Reading the interface of a nanobody designed against odorant binding protein C19

The starting design is a 125-residue nanobody (VHH) that sits on a largely helical surface of its target, odorant binding protein C19 from Tenebrionidae beetles. Every structure and binding outcome here is computed, and nothing has been measured.

Target sequence: MSKTVFIFVIFFYLDFYATGDESVYLSNHEACVKLSGVDETLLETIYEGDVFEDMKFKTYIHCFFKKSGFQDENGVMHFDAIKSSFHKDFSQTENIDKTITECEEKKLNGESALETAFLHFKCFMGEL

Starting nanobody: QVQLQESGGGTVQPGGSLKLSCSAAPEFPLSKFTIGWFRQAPGQEREFVAGIRKNDGDTYYADSVKGRFTISRDNAMNAVYLQMNSVKAEDTAVYYCAASVMYFIGTSPEDYQYWGQGTQVTVSS

Residues are numbered sequentially along each chain, not by an antibody scheme. The binder's CDR1 and CDR2 make mostly polar contacts: K32 and K54 form salt bridges with target E127, R53 with target E102 and D58 with target K98, while Y60 hydrogen-bonds to target E94. In CDR3, binder residues V101 to F104 lie against a surface that includes target Y47, F86, I96, T99 and F124, and binder D111 rests on target F90. Each variant is made from, and compared with, the current lead, meaning the best design so far.

1. Is the interaction with the target likely to be reinforced by F28K? Yes, it is predicted to be reinforced. In CDR1, F28 has no lasting contact with the target, whereas lysine forms a salt bridge with target E48. The benefit probably comes from placing a long, positive side chain within reach of an acidic one. F28K is carried forward.

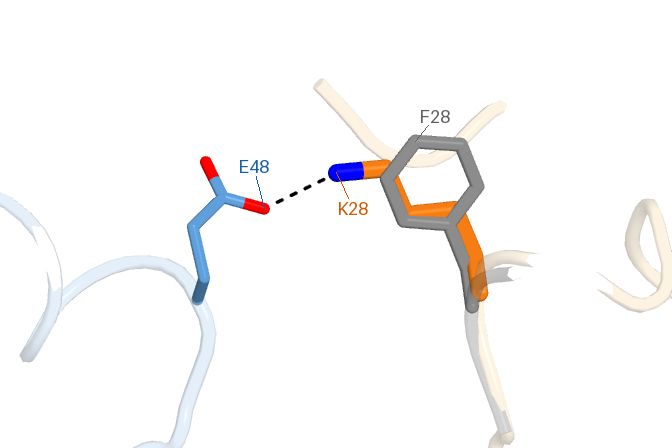
F28K beside target E48, with the old side chain in gray, the new one in orange and target residues in blue. Dashes in these pictures mark polar contacts in a single prediction; the text follows the consensus of the predictions, so the two can differ.

2. Are Y103Q and D111G together expected to increase the binder's affinity? Yes, an increase is expected. Both lie in CDR3. Y103 rests against target T99, F124, M125 and G126. Q103 stays against T99 and G126, and its backbone now hydrogen-bonds to target T99 and to the backbone of target F124, so the slimmer side chain may let the loop settle closer. G111 gives up the contact with target F90 but also removes a charge from beside that ring. Elsewhere, binder T107 gains a hydrogen bond to target Q92. This variant cannot divide the credit, and both changes join the current lead.

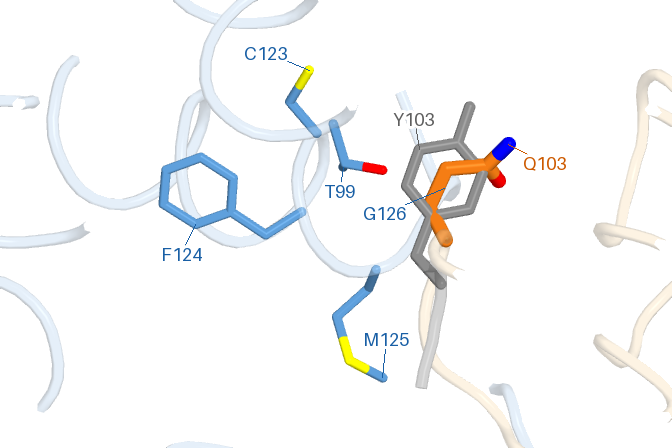
Y103Q with target T99 and the stretch from C123 to G126.

3. What verdict would you give F33Y for binding the target? Neutral; predicted binding is about flat. F33, in CDR1, lies against target E48, and the added hydroxyl of tyrosine makes a hydrogen bond to that residue. Meanwhile, binder K32 loses its salt bridge with target E127, so gain and loss may cancel. The current lead keeps F33.

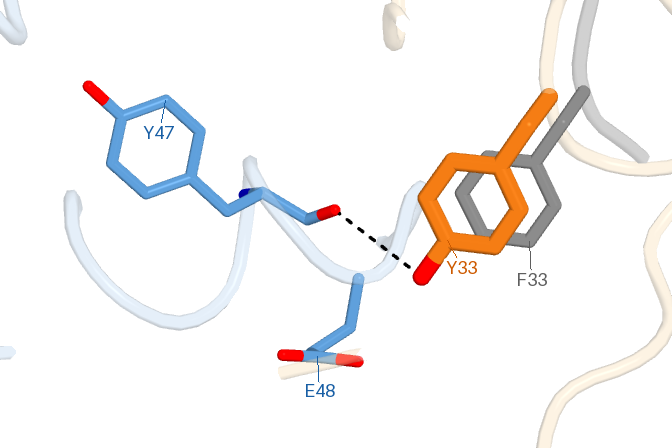
F33Y next to target Y47 and E48.

4. Is F104W predicted to be a gain-of-affinity substitution? Yes, modelled affinity improves. In the current lead, this CDR3 phenylalanine contacts target F86 and I96. Tryptophan keeps both and extends to target T99, which suggests that its larger ring fills this mostly nonpolar space better. W104 is carried forward.

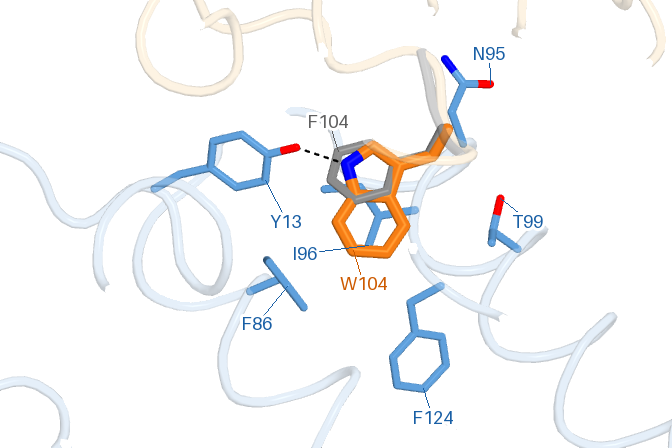
F104W among target Y13, F86, N95, I96, T99 and F124.

5. Is R53F likely to reinforce the interaction? No, it is predicted to undermine it severely. R53, in CDR2, hydrogen-bonds to target T99 and forms a salt bridge with target E102. With phenylalanine there, the binder cannot be placed reliably on the target. A nonpolar ring can make neither interaction, which plausibly accounts for the loss. R53 stays.

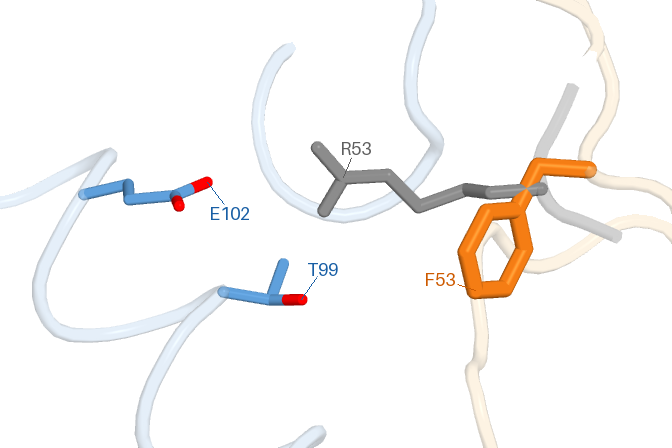
R53F with target T99 and E102.

6. Is T107E expected to increase affinity? No; a large decrease is expected. In the current lead, T107 of CDR3 only grazes target Q92 and N95, yet the glutamate variant yields no dependable model of the complex. Such light contacts do not explain so large an effect, though the extra length or charge may be hard to accommodate. The change is dropped.

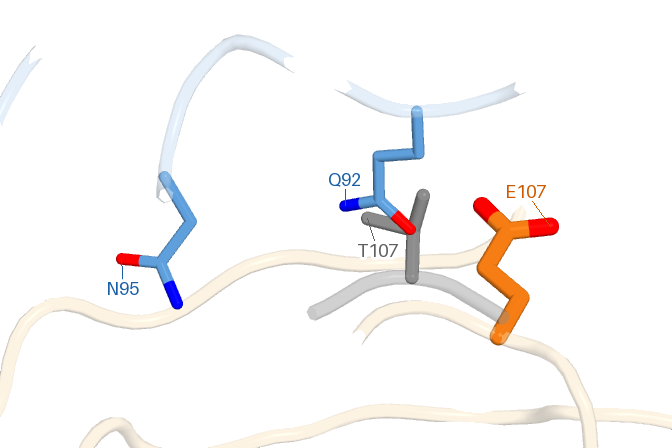
T107E near target Q92 and N95.

7. What verdict would you give K54D with Y114F? Strongly unfavourable; predicted binding goes far down. K54, in CDR2, hydrogen-bonds to the backbone of target M125 and pairs with target E127. Y114, in CDR3, lies against target Y47 and hydrogen-bonds to its backbone. The variant has no trustworthy placement from which to read new contacts. Putting an acid where a lysine faces E127 is the likelier cause, but this pair cannot establish that. Neither change is kept.

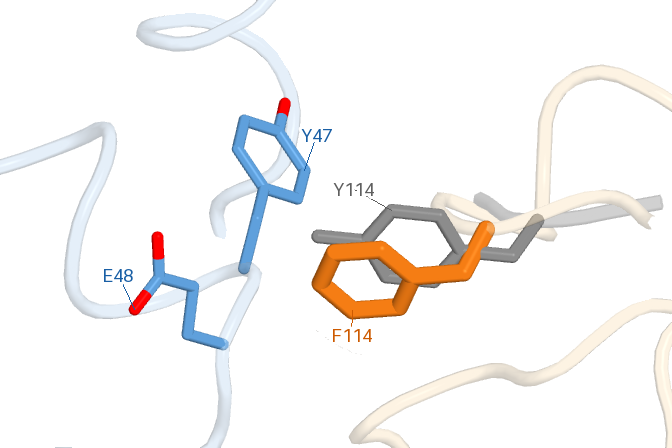
Y114F beside target Y47 and E48.

8. Do S108D and G111R make a predicted gain-of-affinity pair? No, they sharply reduce modelled affinity. In CDR3, S108 sits against target F90, which aspartate only brushes. G111 scarcely reaches target Y13, whereas arginine contacts both Y13 and F90 and hydrogen-bonds to the Y13 backbone. Binder M102 also loses touch with target F124. Despite the added contacts, charged groups may be a poor match for this aromatic patch, although neither change is tested alone. The current lead stands.

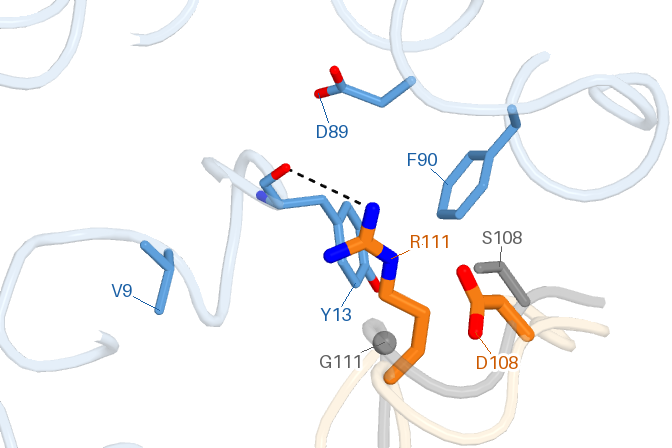
G111R and S108D with target V9, Y13, D89 and F90.

9. Is the interaction likely to be reinforced by Q103Y with W104F? No, it is likely to be greatly undermined, according to the prediction. Both changes restore starting residues. Y103 still touches target T99, M125 and G126 but lacks the backbone hydrogen bonds that Q103 makes to target T99 and F124. F104 keeps target F86 and I96 but loses T99. Both losses may contribute, and the second agrees with variant 4. Q103 and W104 remain.

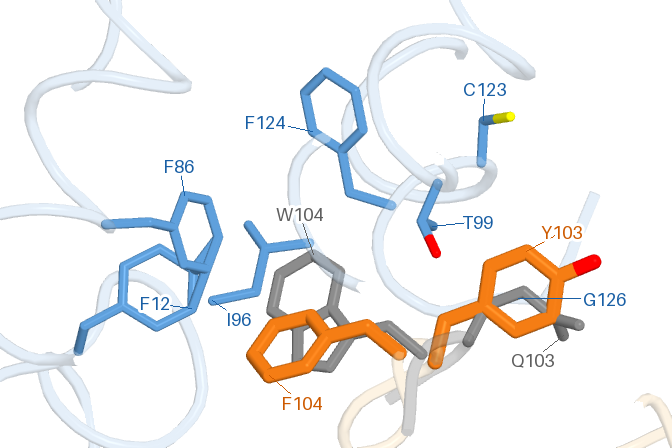
Q103Y and W104F amid target F12, F86, I96, T99, C123, F124 and G126.

10. Are G111L and Y114F expected to increase affinity? Yes, an increase is expected. Where glycine hardly meets target Y13, leucine nestles against target F8 and F90, a natural match of nonpolar surfaces. F114 loses the hydrogen bond to the backbone of target Y47 but stays against that residue and adds target E48, while binder Q113 picks up a hydrogen bond to the Y47 backbone. The changes share the credit, and both enter the current lead. Since Y114F is tolerated here, suspicion in variant 7 falls more heavily on K54D.

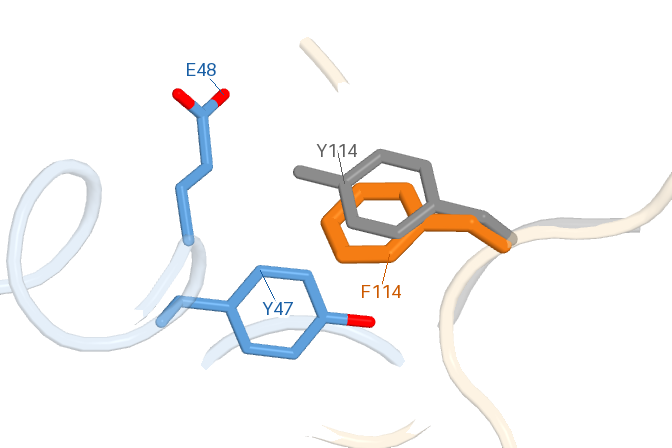
Y114F with target Y47 and E48.

11. What verdict would you give L111D? Unfavourable; predicted binding goes down. Leucine's packing against target F8 and F90 gives way to faint contact with target Y13 and F90. Nearby, binder I105, T107 and S108 lose contacts with target N95, Q92 and F90, respectively. This single change suggests that the aromatic patch prefers a nonpolar partner to a short acid. L111 is retained.

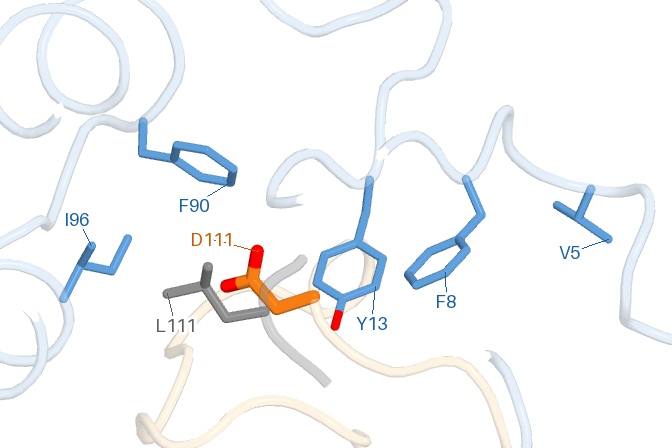
L111D surrounded by target V5, F8, Y13, F90 and I96.

12. Is K54P with Y60L predicted to give a gain of affinity? No, modelled affinity falls steeply. In CDR2, K54 engages target M125 and E127, and Y60 lies against target E94 and N95, hydrogen-bonding to E94. No credible bound arrangement emerges for the variant. Proline has no positive charge and may distort the loop, while leucine has no hydroxyl, so either or both could be responsible. Both are discarded.

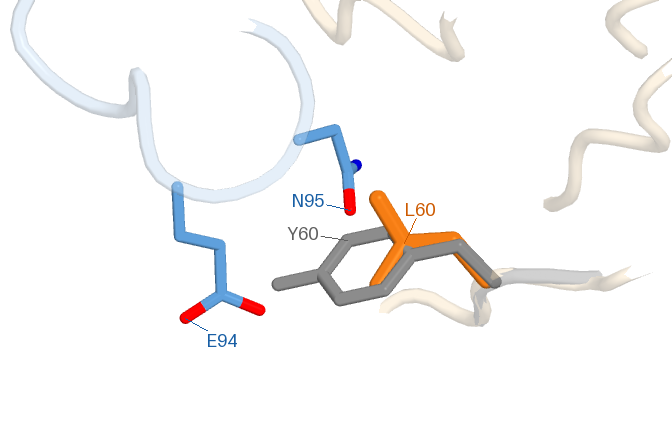
Y60L near target E94 and N95, with the variant overlaid on the earlier design's pose.

13. Is Q103Y by itself likely to reinforce the interaction? No, it is predicted to undermine it badly. Q103 contacts target T99 and G126 and makes backbone hydrogen bonds to target T99 and F124. Tyrosine keeps only the G126 contact, and the binder shifts on the target. Binder K32 loses its salt bridge with target E127, and binder R53 its hydrogen bond to target T99. The ring seems too bulky for the close backbone approach that glutamine allows, in line with variants 2 and 9. Q103 stays.

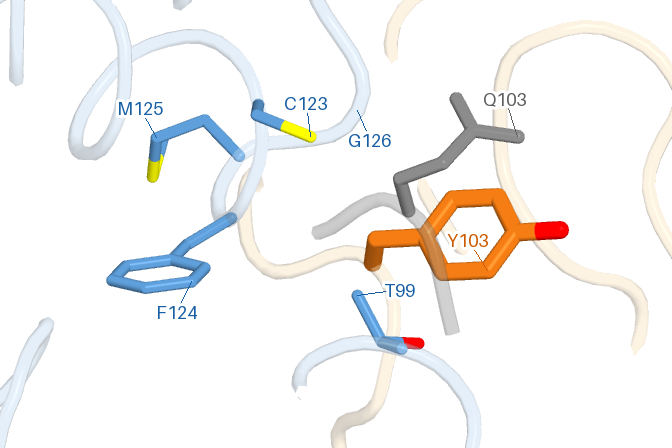
Q103Y with target T99, C123, F124, M125 and G126.

14. Is R53V expected to increase affinity? No; a large decrease is expected. Valine makes no sustained target contact, forfeiting arginine's hydrogen bond to target T99 and salt bridge with target E102. It does remove a positive charge from beside target K98, and binder Q103 gains contacts with target C123 and M125, but these apparently fail to compensate. With both a large and a small nonpolar replacement faring poorly, arginine's polar interactions look important. The current lead keeps R53.

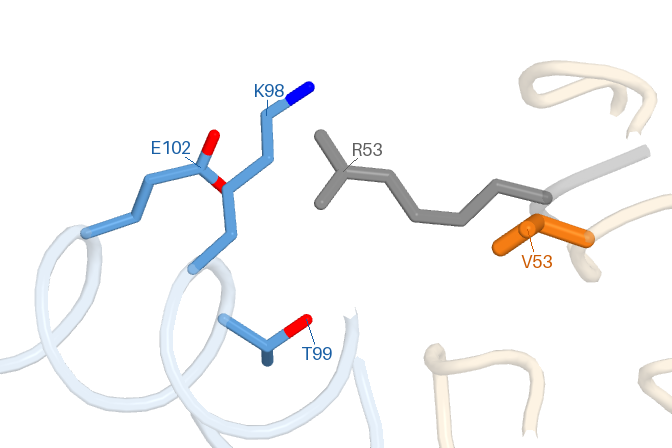
R53V near target K98, T99 and E102.

15. What verdict would you give W104L? Unfavourable; predicted binding goes down. Tryptophan spans target F86, I96 and T99, whereas leucine reaches only I96. Its binder neighbour M102 gains target I10 but loses target F124 and M125. Together with the phenylalanine comparison, this suggests that the site rewards a broad ring and that being nonpolar is not enough. W104 is kept.

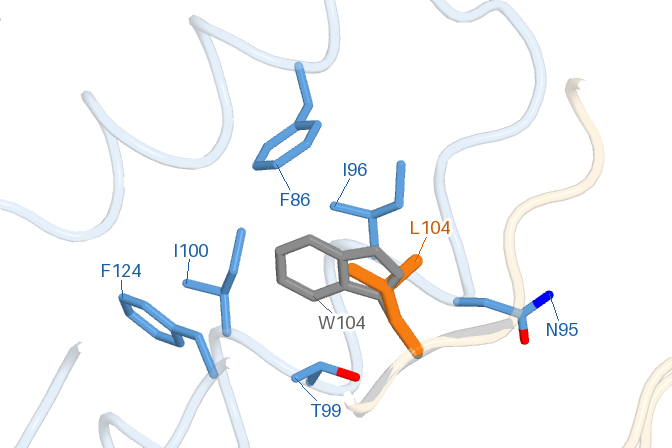
W104L among target F86, N95, I96, T99, I100 and F124.

The best design overall is variant 10, which carries F28K, Y103Q, F104W, D111L and Y114F relative to the start. It is predicted to bind far better than the starting nanobody, and its interface is modelled with confidence.

Final nanobody: QVQLQESGGGTVQPGGSLKLSCSAAPEKPLSKFTIGWFRQAPGQEREFVAGIRKNDGDTYYADSVKGRFTISRDNAMNAVYLQMNSVKAEDTAVYYCAASVMQWIGTSPELYQFWGQGTQVTVSS

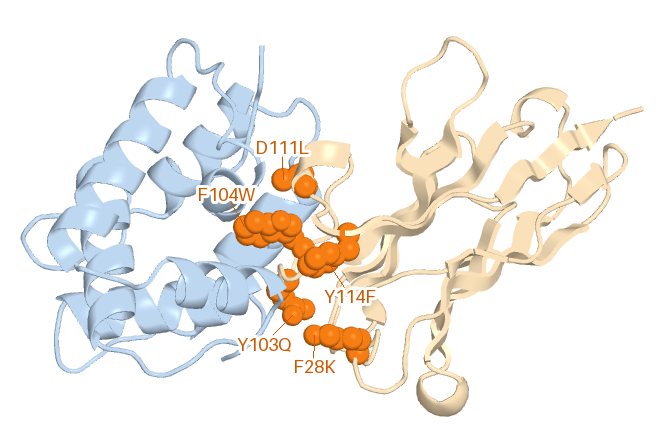
The whole final complex, with the target in pale blue, the binder in pale orange and side chains that differ from the start as orange spheres.

Against this target, the predictions favour a closely fitted CDR3 flanked by polar contacts. Binder position 104 does best with tryptophan over target F86, I96 and T99. Position 103 favours glutamine, with the backbone bonded to target T99 and F124, and position 111 suits leucine against target F8 and F90. Phenylalanine is acceptable at 114, beside target Y47. In CDR2, the predictions favour arginine at 53 for target T99 and E102. They also support keeping K54 for target E127 and Y60 for target E94, though these two are changed only in pairs. Lysine at 28 is favoured too, even though its salt bridge with target E48 is not among the final model's contacts.

The predictions argue against nonpolar replacements at binder position 53, tyrosine at 103, smaller side chains at 104, glutamate at 107 and aspartate at 111, as well as the charged pair D108 and R111. An added hydrogen bond alone, as at position 33, need not improve predicted binding when a contact is lost elsewhere.